Side-chain changes in a minibinder against a parvulin-like PPIase

The starting design is an 83-residue minibinder that lays a sheet of strands and their connecting loops against the target, a parvulin-like PPIase. All structures and outcomes described here are computed predictions, with no experimental check.

Target sequence: MADKIKASHILIATADGERSRSQLSAEDAEAKIKELKEELDNGADFGELAKANSDCPSGADGGDLGFFGPNDMVPSFGAAAFKLEKGEASDVVKTSFGFHLILRTG

Starting binder sequence: RRVQTVEARIVRIKDGYWIRFRDRKGRLFNFAYRDGVLYRELSSDYRLPERVRLNAVDKDGRRYRFIVRQEGDRYVLERDDDQ

On one side of the interface, binder I13, W18 and A32 gather around target P57, at a short helix, while binder R34 and Y39 meet target R21 and R19. On the other, binder R20 and R22 hydrogen-bond to the backbone of a target strand, and binder L28 and S44 meet the loop around target D72. Binder L42 rests among target H9, L65, F77 and F97. Each variant is compared with the parent sequence, the best design up to that point, and all substitutions are in the binder.

Q: Binder loop residue S44 hydrogen-bonds to the backbone of target N71, D72 and M73. What does S44F do?

A: It is predicted to be harmless, with no real gain, so the parent sequence stays. F44 gives up the bonds to N71 and M73, keeps the backbone-to-backbone bond with D72 and packs against that residue. The new packing may offset the loss of the hydroxyl.

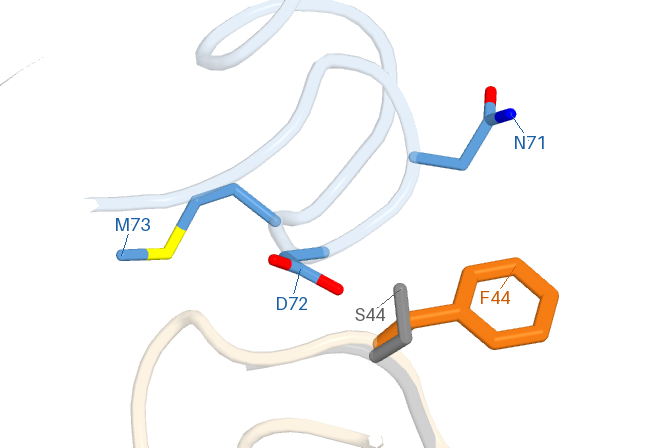
S44F beside target N71, D72 and M73, with the old side chain gray, the new one orange and target residues blue. Dashes in these pictures mark polar contacts in a single prediction; the text follows the consensus of the predictions, so the two can differ.

Q: R22, on the binder's second strand, forms a salt bridge with target D72 and a hydrogen bond to the F67 backbone, close to the positive K4. R34, on the third strand, lies against target R21. How does R22K/R34L fare?

A: The pair is expected to hurt, and no reliable bound arrangement emerges. Lysine keeps the charge but lacks arginine's broad hydrogen-bonding head, and leucine is shorter and nonpolar. Either change could be responsible.

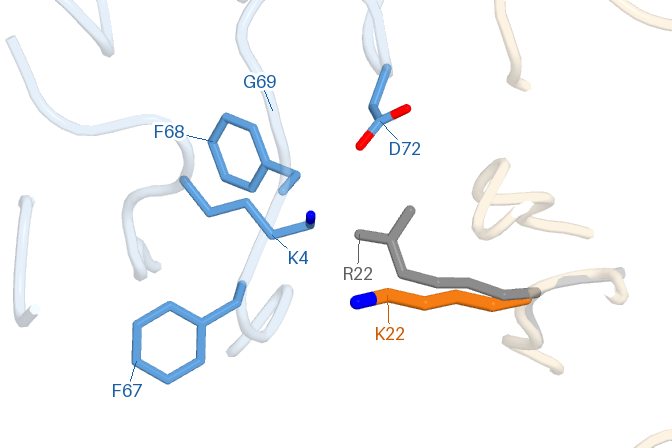
R22K near target K4, F67 and D72, with the variant overlaid on the parent's pose.

Q: Y39, on the binder's fourth strand, packs against target R19. Loop residue L42 touches target H9, L65, F77 and F97, and its backbone bonds to that of V74. What follows from Y39Q/L42D?

A: This variant is predicted to be harmful, leaving the binder's placement uncertain. A carboxylate in a largely nonpolar pocket is the likelier culprit, although the two substitutions are not separated.

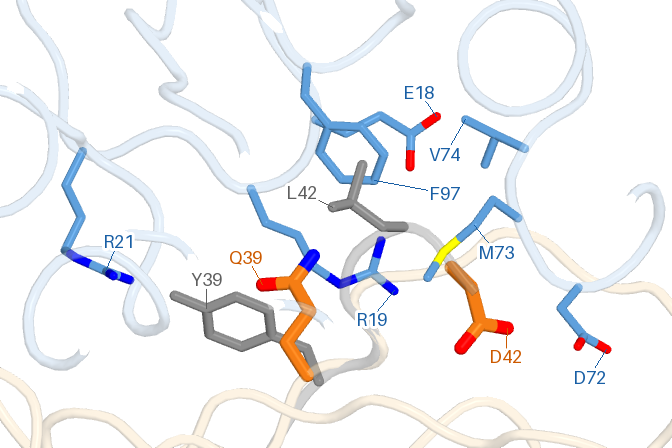
Y39Q/L42D overlaid on the parent's pose, near target R19, M73, V74 and F97.

Q: Binder loop residue E41 only grazes target P57 and F97, while binder R22 links target F67 and D72. What about R22K/E41D?

A: Together they are expected to hurt, and the complex is poorly defined. Both charges are conserved, which suggests that reach or shape matters in at least one of these places.

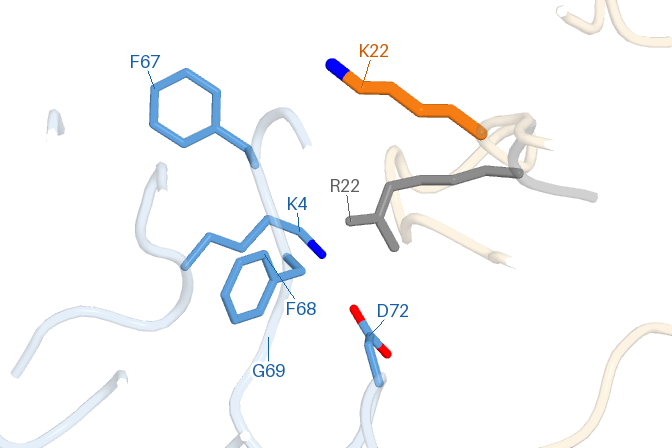
R22K with target K4, F67, G69 and D72.

Q: Binder R34 packs against target R21 even though both are positive. What is the effect of R34H?

A: The substitution is predicted to be harmful, with no dependable docking. Histidine should ease the repulsion, but two arginines can stack, and the shorter ring may be unable to replace that contact.

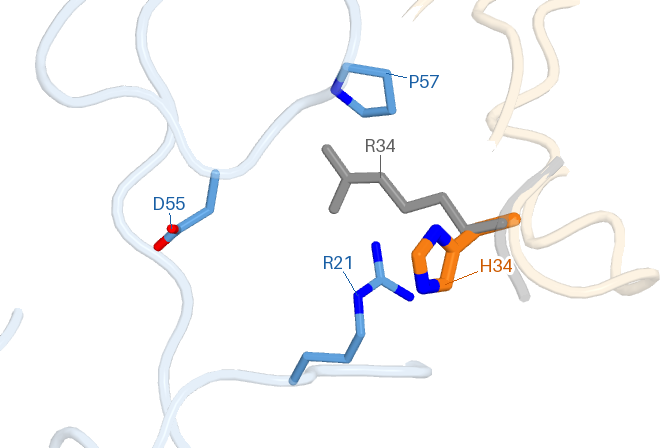
R34H overlaid on the parent's pose, beside target R21, D55 and P57.

Q: Binder L42 sits in the pocket lined by target H9, L65, F77 and F97. How does L42A compare?

A: Alanine is expected to hurt, and the binder no longer finds a convincing position. The backbone could in principle still bond to target V74, so the likely cost is the space that a lone methyl group leaves empty.

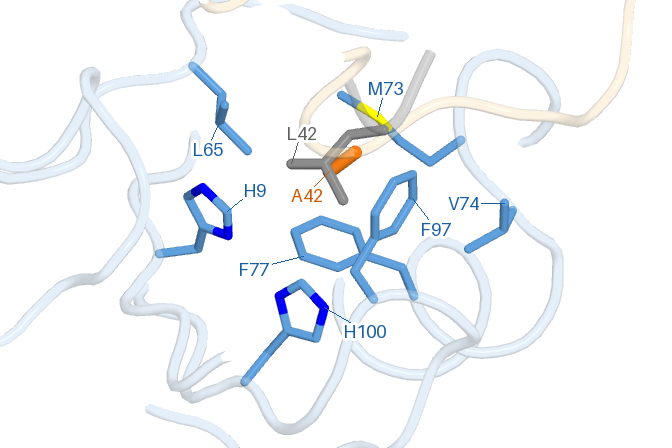
L42A among target H9, L65, V74, F77 and F97.

Q: A32, on the binder's third strand, rests on target P57. What happens with A32V?

A: The prediction is that valine is harmful, and the bound geometry becomes unclear. Valine generally suits strands, so crowding is a plausible cause: its extra methyl groups may not fit where the sheet meets the proline.

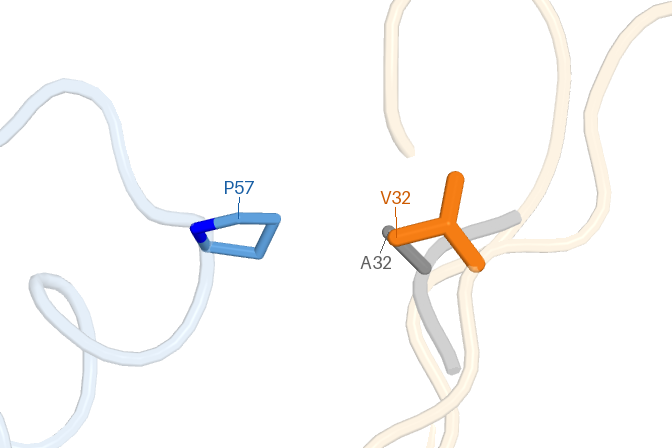
A32V next to target P57.

Q: Binder R34 lies alongside the like-charged target R21. How does R34M turn out?

A: It is expected to hurt, giving no trustworthy model of the complex. Methionine is long and flexible, yet it fails as histidine does. Arginine's flat, polar head seems to contribute more than its charge costs.

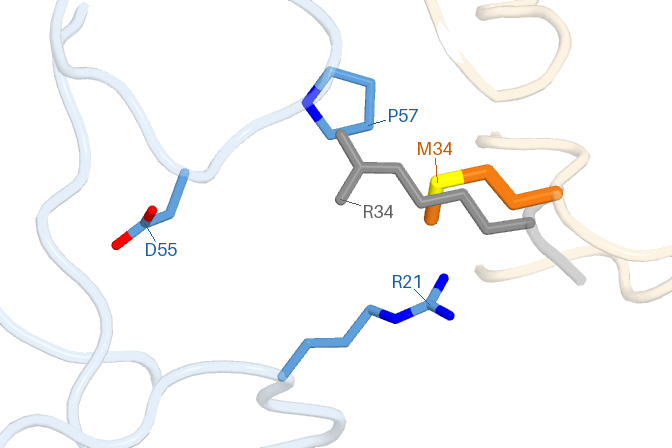
R34M with target R21, D55 and P57.

Q: Binder R22 pairs with target D72 and bonds to the F67 backbone, and binder E41 makes only glancing contact with target P57 and F97. What comes of R22K/E41W?

A: The combination is predicted to be harmless, about level with the parent sequence, and is not adopted. K22 loses the salt bridge and scarcely reaches F67, while W41 packs against target L11, R19, C56, P57 and F97. Binder R20 also trades its bond to target L65 for a salt bridge with D64. This variant differs from R22K/E41D only at position 41, so tryptophan does better there than aspartate, perhaps by making up for what lysine loses.

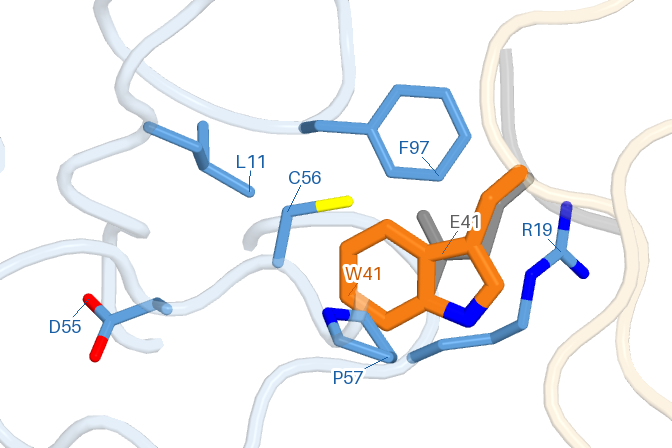
E41W with target L11, R19, C56, P57 and F97.

Q: Binder Y39 packs against R19 in a target loop. What does Y39D do?

A: It is predicted to be helpful, and this variant becomes the parent sequence. D39 still packs against R19 and now forms a salt bridge with it, while binder E41 settles onto target F97. A negative side chain plausibly suits a patch carrying both R19 and R21.

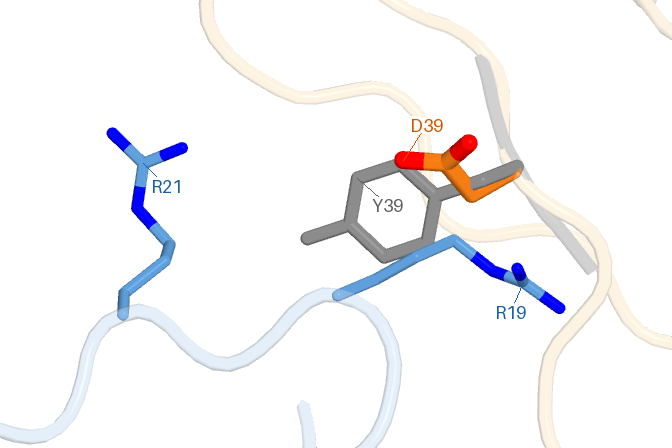
Y39D beside target R19 and R21.

Q: I13, in a binder loop, touches target P57. How does I13T fare?

A: Threonine is expected to help and joins Y39D in the parent sequence. T13 keeps the contact with P57, and binder W18 gains one with target L65. A smaller, more polar residue may let the sheet settle differently, though the contacts offer no firm explanation.

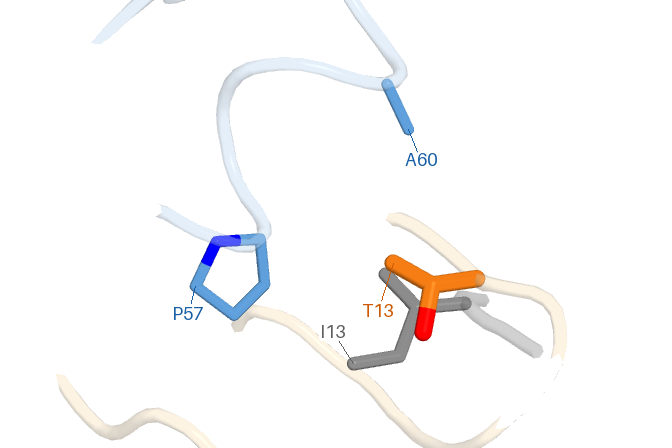
I13T near target P57 and A60.

Q: In this parent sequence, binder loop residue D15 forms a salt bridge with target R21, and binder R22 forms one with target D72. What is the result of D15R/R22M?

A: This pair is predicted to be very harmful, and no clear binding mode survives. R15 would put a positive charge near R21, and M22 cannot pair with D72. Both changes plausibly contribute, in unknown shares.

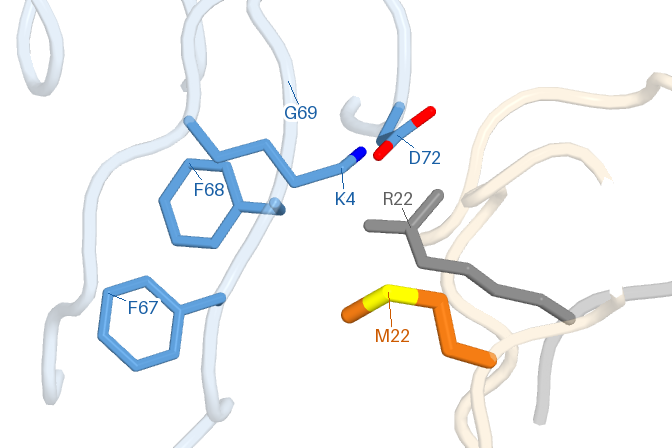
R22M with target K4, F67 and D72.

Q: Binder L42 contacts target H9, L65, F77 and F97. What does L42V change?

A: It is expected to hurt badly, with the binder's position left unresolved. Valine is nonpolar but shorter, and it branches next to the backbone. Taken with the alanine result, this suggests that the pocket needs leucine's reach as well as its hydrophobicity.

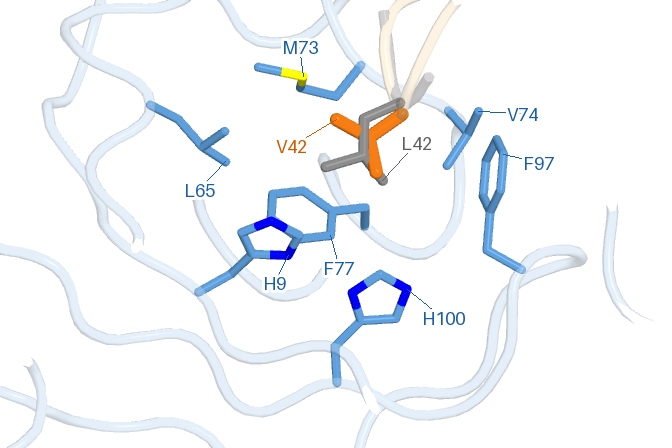
L42V among target H9, L65, F77, F97 and H100.

Q: Binder R22 bonds to both the backbone of target F67 and the side chain of D72. How does R22H do?

A: Histidine is predicted to be strongly harmful, although the binder still docks. H22 keeps the bond to F67 but loses the salt bridge. Other contacts shift too: binder R9 pairs with target D61, while binder R34 loses a bond to the D55 backbone and E41 slips off target F97. The short, mostly neutral ring probably cannot span F67 and D72 as arginine does.

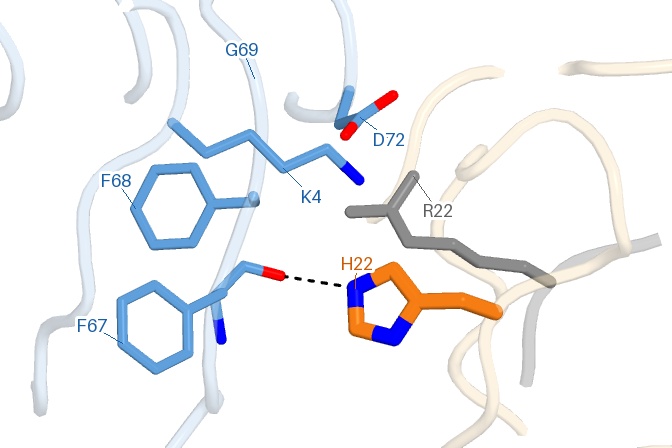
R22H beside target K4, F67 and D72.

Q: Binder L42 occupies the pocket by target F77 and F97, and binder S44 now bonds to the backbone from target N71 to M73. What happens with L42V/S44N?

A: The two are expected to hurt severely, and the docking is again unreliable. L42V does comparable damage alone, so little can be said about asparagine except that it brings no rescue.

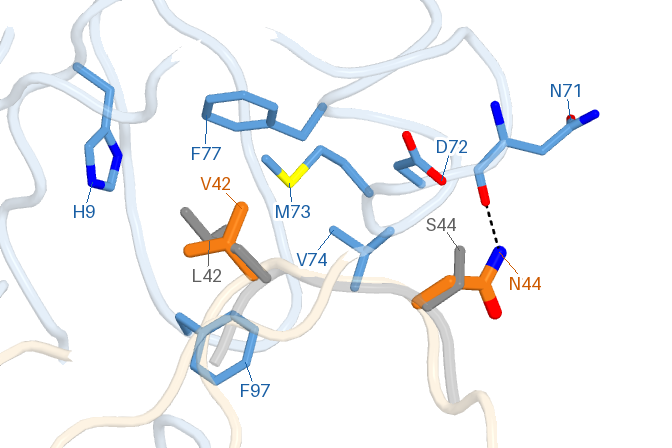
L42V/S44N near target H9, N71, D72, M73, F77 and F97.

Q: Y17, on the binder's second strand, brushes target P57. R40, on the fourth, hydrogen-bonds to target R19 through its backbone. What about Y17W/R40G?

A: The variant is predicted to be very harmful, with no well-defined complex. These sparse contacts do not explain so large a loss. Glycine may loosen the strand leading to L42, or tryptophan may disturb the binder's own packing.

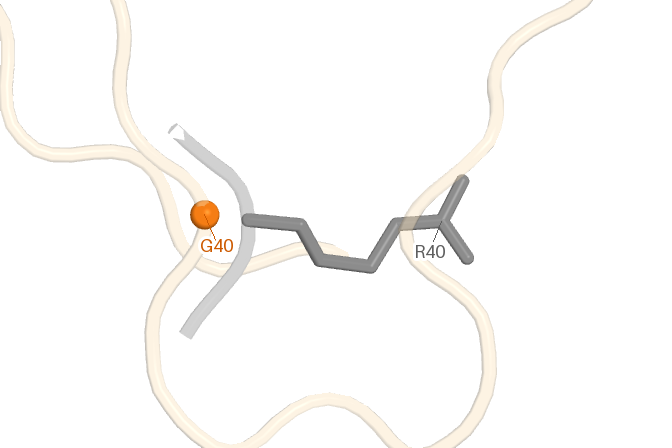
R40G, with no target residue close enough to be drawn.

Q: N30, on the binder's third strand, makes faint contact with target M73, and binder E41 packs against target F97. How does N30M/E41I compare?

A: This pair is expected to help, and both substitutions enter the parent sequence. M30 packs against target L65 and M73, and I41 keeps the contact with F97. Meanwhile binder W18 leaves L65, L28 leaves M73, and R34 moves its hydrogen bond from the backbone of target D55 to that of R19. Both changes put nonpolar side chains against nonpolar surface, a likely reason for the gain, but neither can be credited alone.

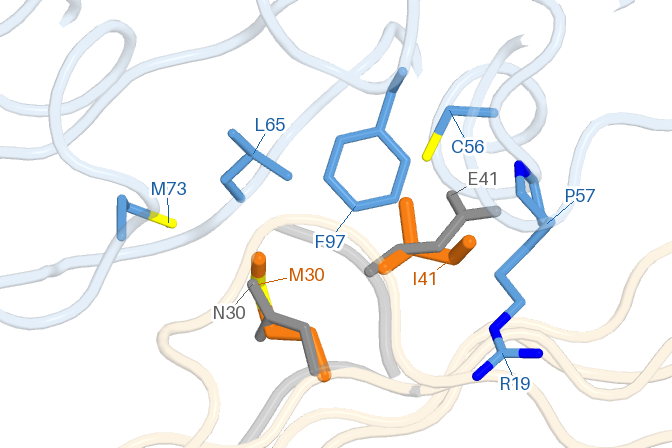
N30M/E41I with target P57, L65, M73 and F97.

Q: R20, on the binder's second strand, packs against target L65 and bonds to its backbone. Binder R40 now just skims target R19 and F97. What follows from R20H/R40E?

A: A large harmful effect is predicted. H20 makes no consistent contact with the target, and E40 stays as marginal as R40, with no salt bridge to R19. The lost hold on L65 is the most visible explanation, though the charge reversal could also matter.

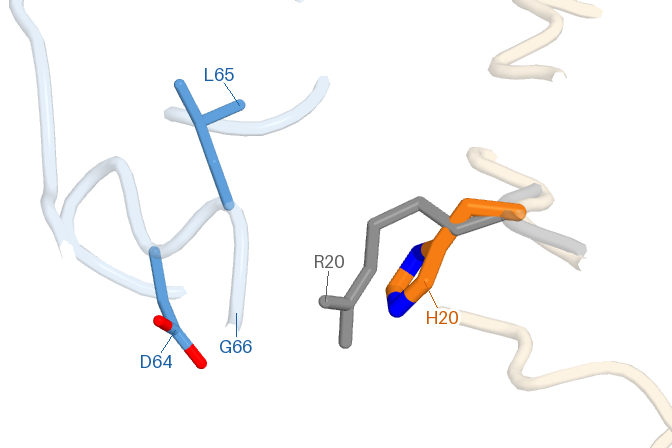
R20H near target D64, L65 and G66.

Q: Binder D39 packs against target R19, although this parent sequence shows no salt bridge between them. What does the reversion D39Y do?

A: Restoring tyrosine is expected to hurt, so aspartate stays. Y39 also packs against R19, binder W18 regains target L65, and binder R34 loses contact with target P57. Aspartate is favored in both backgrounds, perhaps because its charge complements the target's arginines even without a fixed pairing.

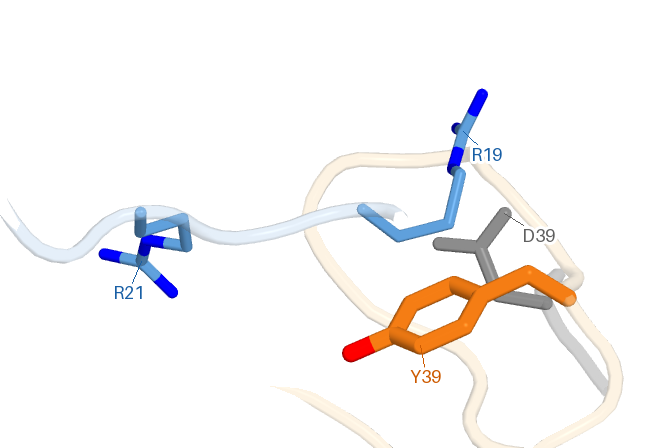
D39Y beside target R19 and R21.

The best design overall carries I13T/N30M/Y39D/E41I. It is predicted to be far better than the starting design, with a well-defined interface.

Final binder sequence: RRVQTVEARIVRTKDGYWIRFRDRKGRLFMFAYRDGVLDRILSSDYRLPERVRLNAVDKDGRRYRFIVRQEGDRYVLERDDDQ

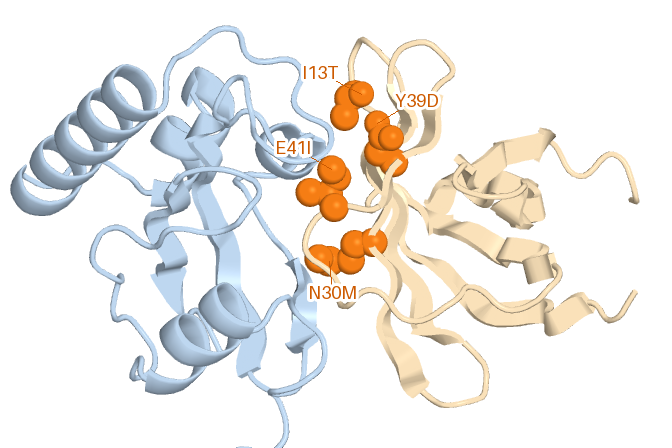
The final complex, with the target pale blue, the binder pale orange and the side chains that differ from the start as orange spheres.

The predictions favor a binder anchored by leucine at position 42, in the pocket formed by target H9, L65, F77, F97 and H100, with its backbone bonded to V74. Alanine and valine both do poorly there. Nearby, they favor nonpolar methionine at 30 and isoleucine at 41, taken as a pair, to cover target L65, M73 and F97. Around target P57, they favor retaining alanine at 32 and using threonine at 13, beside binder W18.

On the polar margins, the predictions favor arginine at 22 to link target F67 and D72, arginine at 34 against R21 despite the shared charge, and aspartate at 39 facing R19. Arginine at 20, along target L65, and the residues at 15, 17 and 40 are best kept, though the evidence comes only from paired substitutions. Position 44 accepts serine or phenylalanine, both of which keep the backbone bond to target D72. The changes to avoid are shortening the leucine anchor, adding bulk at 32 and replacing the interface arginines, even where a like charge sits nearby.